# Designing a minibinder against a Hyphomicrobiales glycosyltransferase

The target was a Hyphomicrobiales glycosyltransferase involved in cell wall biosynthesis.

Target sequence: MIGFAIESVLAQSVEDFELLVVGDGCAPGTAEIVSGYCDQRIRFFDLPKAPFFGYANRNVAMREARGKYIGFAADDDLLFPDHLEILLKGLQAGSALAYSQALWVSTDGISAPFMTNLTADDELATFMERRNSIPASCFLYRADSLPVRDAWPEDVESAADWILWRRIIRENPNQPIFYCRTPTVLQR

Starting binder sequence: MKNNGIILQSKEALKNMSLEKLLEAISEARDIIAETDDDYIPIFTLEPNEDGTGEITETKIIKR

Folding the sequences together gives this model.
Amino acid sequence: MIGFAIESVLAQSVEDFELLVVGDGCAPGTAEIVSGYCDQRIRFFDLPKAPFFGYANRNVAMREARGKYIGFAADDDLLFPDHLEILLKGLQAGSALAYSQALWVSTDGISAPFMTNLTADDELATFMERRNSIPASCFLYRADSLPVRDAWPEDVESAADWILWRRIIRENPNQPIFYCRTPTVLQR
Amino acid sequence: MKNNGIILQSKEALKNMSLEKLLEAISEARDIIAETDDDYIPIFTLEPNEDGTGEITETKIIKR
């Protein structure tokens, strides 16, 4: 799973990025898989398990990040080749936060993708108040939209991504949210 | 409250497809989603071809 996620990031049409792979108490074979990629953009943080979903370990990597724009890829999500290109256009045009949609594909079932339009007032209100409805892999944001890079909440059991997106929105009220209807993430 | 999303119904063949071929097979779904009115959800069925590619064989559209 992680191998395909790494490959989807490395295959992006945008080439100027760093890929920070955060190991959070990972299995012995995971470091071998990551080390097998001979790409200088990869930096591996092989860290002991942190509480919850390892948000503190993400912040270890975030303190080392140098990019103007920040995105995430879950180890079981895949990015379409144009994911970064599409979302960067929104950020470069003045948005603090850009996001797309995901498709969910299973071997034996019907799945509902995550279609949320934050440019519609009622859907934005629902997202801000009640429902974490957009997968983290769908987002990019501008690093200077927050005062710090290590902005993952560390003391929550889940949905730290939802807290992060809502903070970016609240702290940048005069900047539009870039919404791309075209899915750029595949969830398995 | 609106329904979230697009449903892909796939068969066993996804286990046998490379990442590149899977992404190619669903590229049409991306176009349909981009063109579908925000009040509706397209639902897709993906089927494999003999050459290792895939195709969308059914599209249903339901209200969000």

All structures and binding outcomes described here came from computational prediction, and none was measured.

## Helix 2 and the neighboring loop

The first variant carried I33V, in the binder's second helix. The original isoleucine rested against target residues L103 and P183, and its backbone formed a hydrogen bond with target R181. The shorter side chain was predicted to bind better, and this variant became the baseline.

Valine kept the P183 and R181 contacts but traded L103 for target P113. Elsewhere, binder A34 gained a backbone hydrogen bond to R181, P42 met target P113, and L22 reached target R188. Removing a methyl group may have let the binder settle closer to the target.

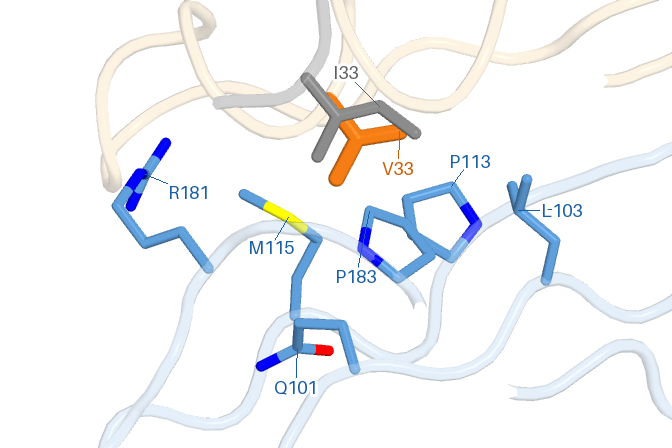
I33V near target L103, P113, R181 and P183, with the old side chain in gray, the new one in orange and target residues in blue. In every panel, a dashed line is a polar contact in that particular model; the description keeps to bonds found in a majority of the models.

Next came N4D and I26F together. Binder N4 had no lasting contact with the target, while I26 lay against target F80 and L186. The pair was expected to enhance affinity, and both mutations joined the baseline.

Phenylalanine retained both partners and extended to target L103, V105 and S111, although binder L22 lost its contact with R188. An aromatic ring suits such a broad, mostly hydrophobic patch. Since D4 stayed clear of the target, F26 was the likelier cause, though it was not tested alone.

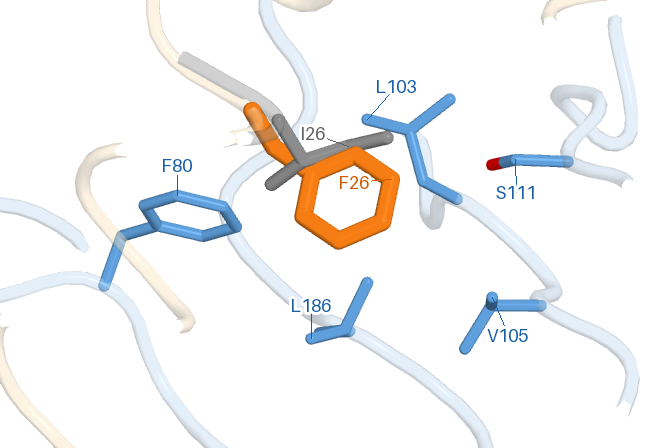
I26F among target F80, L103, V105, S111 and L186.

The following variant combined L23I with V33I, a return to the starting residue. Binder L23 had been touching target F80 and L186, and V33 the target prolines P113 and P183. Predicted binding was far worse, so the baseline stayed as it was.

I23 held on to F80 but exchanged L186 for target P81. I33 regained L103, while the A34–R181 and P42–P113 contacts that had arrived with valine disappeared. The extra bulk at 33 may have undone the closer fit, and isoleucine's branching near the backbone may have suited position 23 poorly. Their shares of the loss could not be separated.

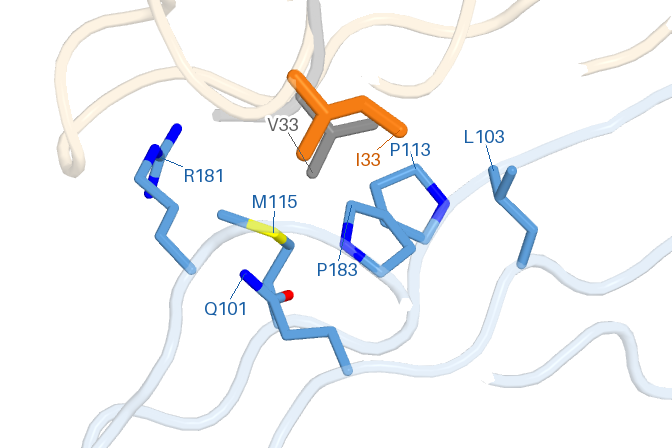
V33I beside target Q101, L103, P113, M115, R181 and P183.

D38T and P42E changed the loop after helix 2 and the strand that follows it. Binder D38 had formed a salt bridge with target R181 and a hydrogen bond with N117, and P42 had leaned on target P113. These mutations were expected to hurt severely and were dropped.

The prediction gave no reliable bound arrangement, so there were no new contacts to interpret. On chemical grounds, threonine cannot replace aspartate's charge, and glutamate puts a flexible, charged group where a rigid, nonpolar ring had been. Either could have been responsible.

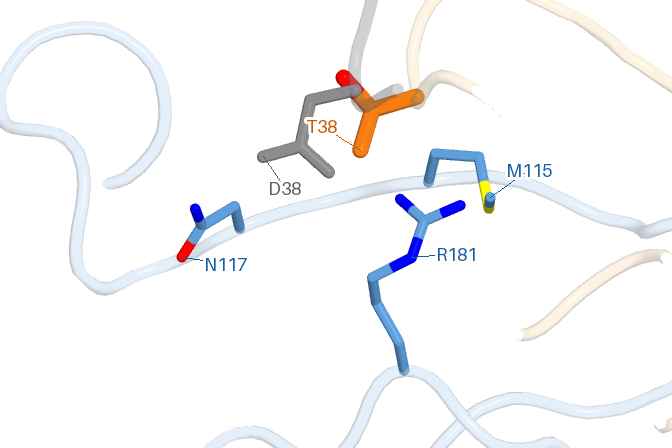
D38T with target M115, N117 and R181.

## Positions 19 and 26

L19P altered the beginning of helix 2, where the leucine contacted target F4, E7, S8 and L78. With proline there, the design was predicted to bind better, and it became the new baseline.

P19 touched only F4 and L78, but its neighbors gained: binder K15 formed a backbone hydrogen bond with target R188, L22 returned to R188, and L23 reached L78. Proline is often comfortable in the first turn of a helix, and its compact ring probably let this end of the binder sit more snugly.

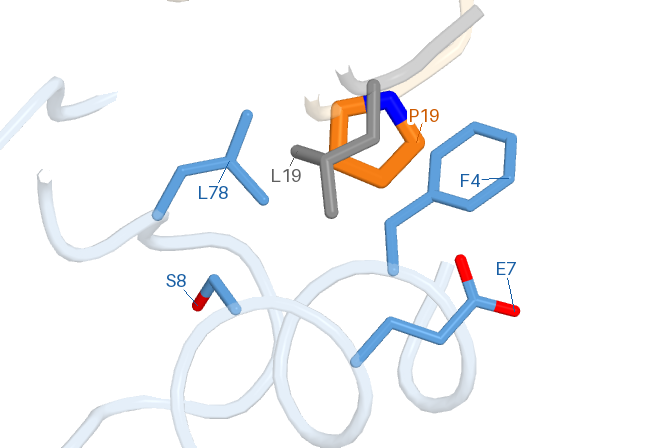
L19P next to target F4, E7, S8 and L78.

F26Y added a hydroxyl to the ring lying across target F80, L103, V105, S111 and L186. Expected affinity was essentially unchanged, and the baseline kept phenylalanine.

Tyrosine preserved all those contacts and added a hydrogen bond to S111. That bond may only have repaid the cost of taking the hydroxyl out of water.

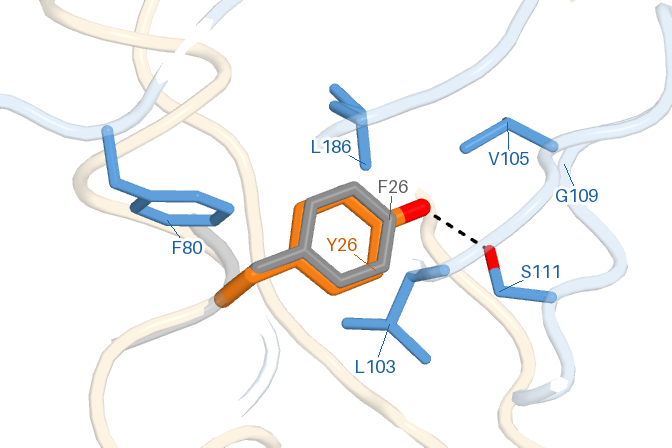
F26Y surrounded by target F80, L103, V105, G109, S111 and L186.

## Helix 1 and the target's T107–I110 stretch

I7R, S10T and K11Q arrived together in the binder's first helix. Neither I7 nor S10 had engaged the target consistently, and K11 only grazed target T107. The combination was expected to help, and all three were carried forward.

R7 formed a salt bridge with target D108, while Q11 settled against T107 and hydrogen-bonded to D108. T10 made no lasting contact. Giving this polar target loop suitable partners was a plausible source of the gain, but this variant could not assign it to one mutation.

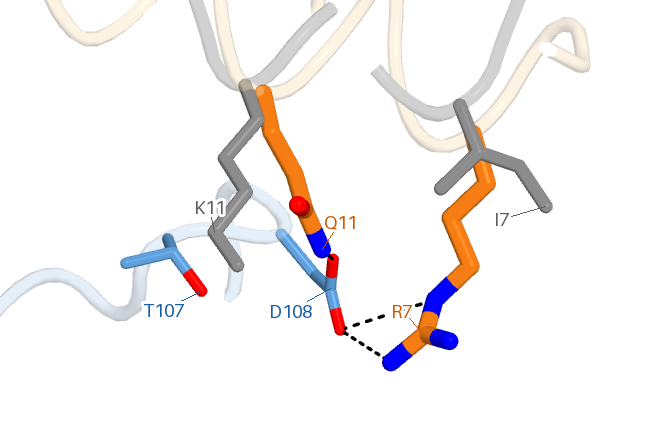
K11Q and I7R facing target T107 and D108.

In the binder's first strand, T45I replaced a threonine that lay against target I110. The variant was predicted to bind about as well as the baseline and was not retained.

Isoleucine only brushed target G109 and I110. Its greater hydrophobicity apparently found little to cover.

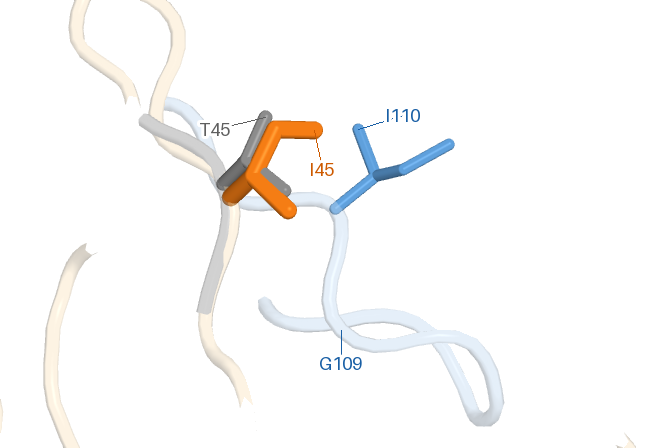
T45I near target G109 and I110.

L8K and E50D changed a helix 1 residue and a loop residue, neither of which had a regular partner on the target. They were expected neither to help nor to hurt, and the baseline stood.

K8 and D50 also stayed off the interface, which probably explained why even a new positive charge mattered so little.

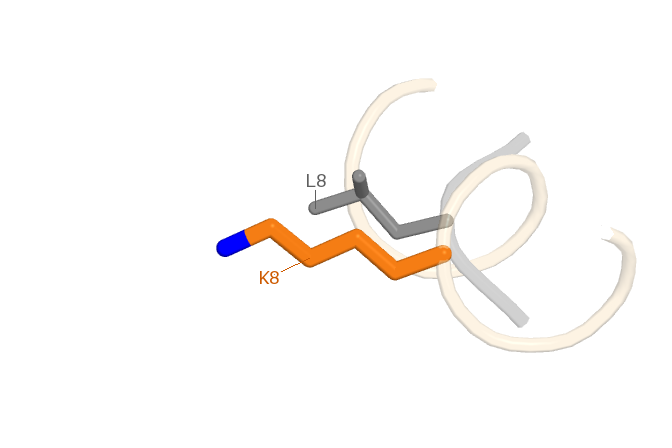
L8K, with no target residue close enough to be drawn.

E50D appeared again, this time with I6L and Q9R. All three original binder residues lacked persistent target contacts. Once more, predicted affinity held level, and the mutations were left behind.

None of the replacements engaged the target. A backbone hydrogen bond between binder L14 and target R188 disappeared without apparent cost, suggesting that it was not essential.

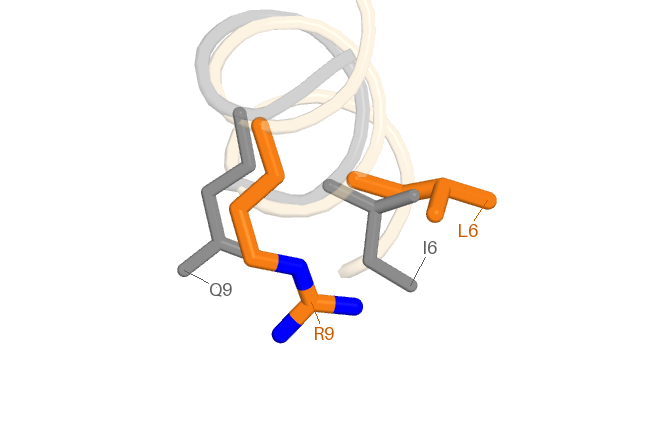
I6L and Q9R, with no target residue within drawing range.

## Along helices 1 and 2 and the first strand

S27E lengthened a helix 2 serine that had no stable contact with the target. This mutation was expected to leave affinity about the same, so serine remained.

The glutamate made only glancing contact with target F80, whose nonpolar ring offers little to a negative charge.

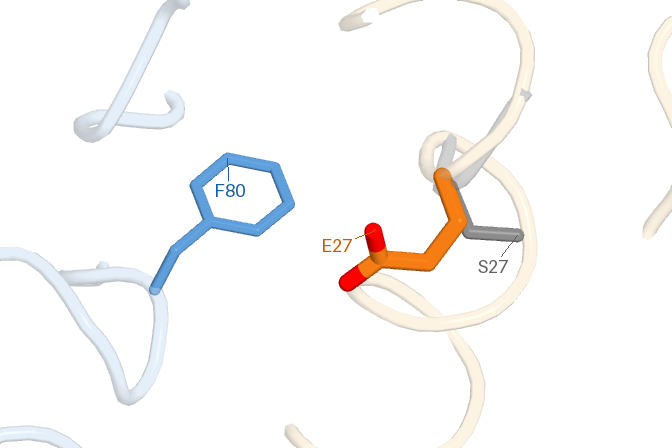
S27E beside target F80.

V33L, I41L and I43V exchanged one hydrophobic side chain for another at each site. Binder V33 had contacted target P113 and P183, I41 had rested on P113 and M115, and I43 had skimmed I110, S111 and A112. Together the mutations were expected to reduce affinity, and they were discarded.

L33 added target L103, but neighboring A34 lost its hydrogen bond to R181 and its contact with T182. L41 no longer reached M115, V43 remained marginal, and the R7–D108 salt bridge vanished. As with isoleucine, a larger residue at 33 may have displaced the end of the helix, though the other changes could also have contributed.

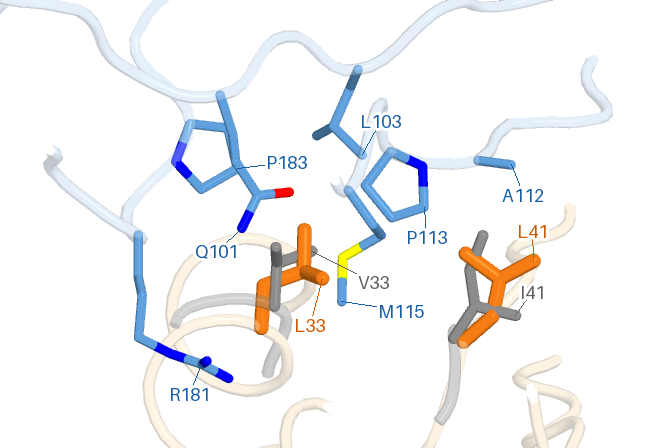
V33L and I41L near target L103, A112, P113, M115, R181 and P183.

R7Q removed the binder charge that paired with target D108. The prediction showed no real change in binding, and arginine stayed in the baseline.

Q7 found no lasting partner, and the L14–R188 hydrogen bond was lost again. The salt bridge therefore seemed dispensable, which made Q11 the more plausible contributor to the earlier helix 1 gain.

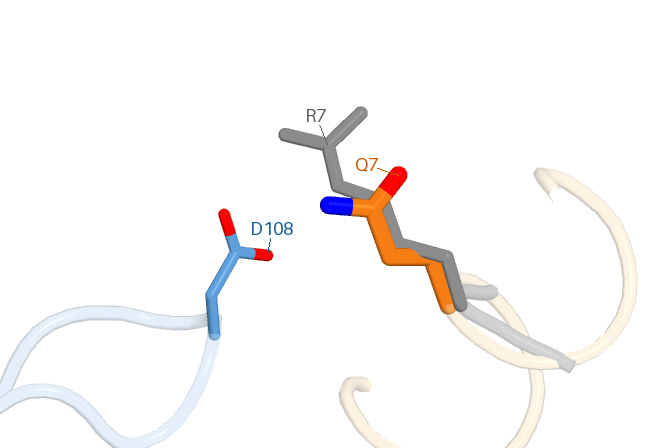
R7Q with target D108.

Another variant paired V33W with I43L. In the baseline, V33 sat against target P113 and P183, and I43 lightly touched target I110, S111 and A112. This design was predicted to bind much worse and was set aside.

Tryptophan kept both prolines, spread onto target M115 and R181, and hydrogen-bonded with R181, while L43 pressed against A112. Farther away, however, binder F26 lost target F80, and both L14 and K15 lost their hydrogen bonds to R188. The large ring may have levered the binder out of position, although I43L could not be ruled out.

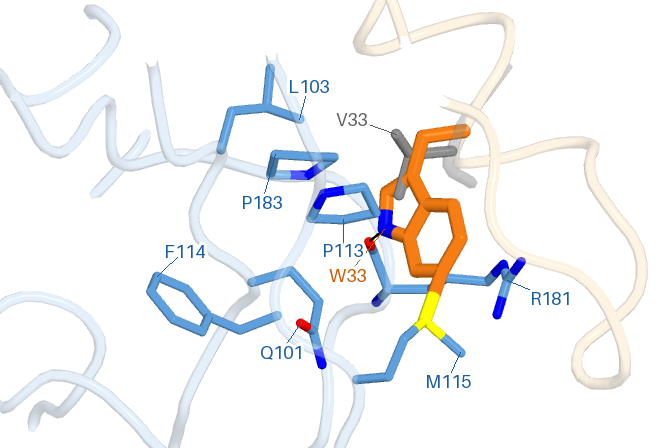
V33W among target L103, P113, F114, M115, R181 and P183.

M17R changed the loop between binder helices 1 and 2, where methionine made faint contact with target F4. This single mutation was expected to reduce affinity sharply and was not kept.

Arginine's contact with F4 was equally faint, so the local interaction did not explain the result. Binder R7, P19 and L22 gained contacts with target T107, E7 and L78, respectively, but the hydrogen bonds from Q11 to D108 and from L14 and K15 to R188 were lost. Methionine may have helped position the two helices in a way that a charged residue could not.

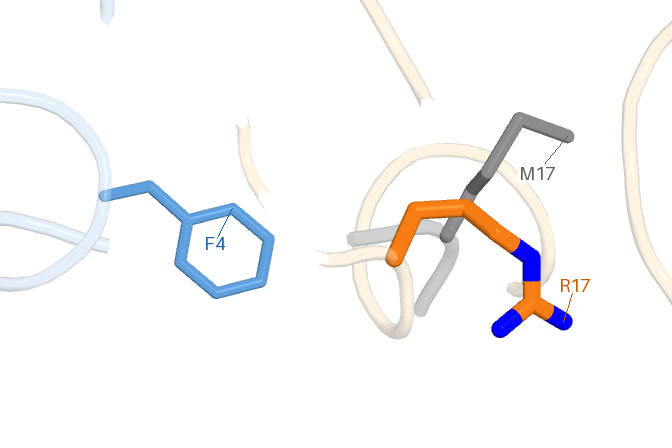
M17R next to target F4.

## The whole interface

The best design was the baseline established by I7R, S10T and K11Q, which also carried N4D, L19P, I26F and I33V. It was predicted to bind far better than the starting design, with a confidently modelled interface.

Final binder sequence: MKNDGIRLQTQEALKNMSPEKLLEAFSEARDIVAETDDDYIPIFTLEPNEDGTGEITETKIIKR

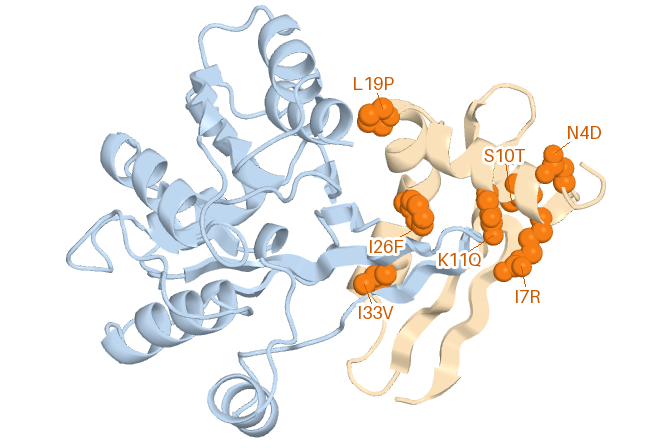
The final complex, with the target in pale blue, the binder in pale orange and the side chains that differ from the start as orange spheres.

The predictions favored a hydrophobic face on binder helix 2, with each side chain sized to its site. That meant a compact proline at 19 against target F4 and L78, leucines at 22 and 23 near L186, an aromatic ring at 26 over the F80–L103–V105 patch, and a small valine at 33 against P113 and P183.

Around that face, the favored design placed polar residues opposite polar partners: binder Q11 at target D108, R30 at D82, and D38 at R181 and N117. Binder I41 and P42 covered target P113, and F44 and L46 formed backbone hydrogen bonds with target S111 and G109. R30, F44 and L46 were never varied, so their importance was inferred only from the structure.

The predictions argued against arginine at 17, against replacing D38 and P42 together, and against anything larger than valine at 33, though leucine and tryptophan were tried there only alongside other mutations. Extra contacts did not guarantee a gain. The predictions instead favored side chains that fitted while leaving the rest of the binder well seated.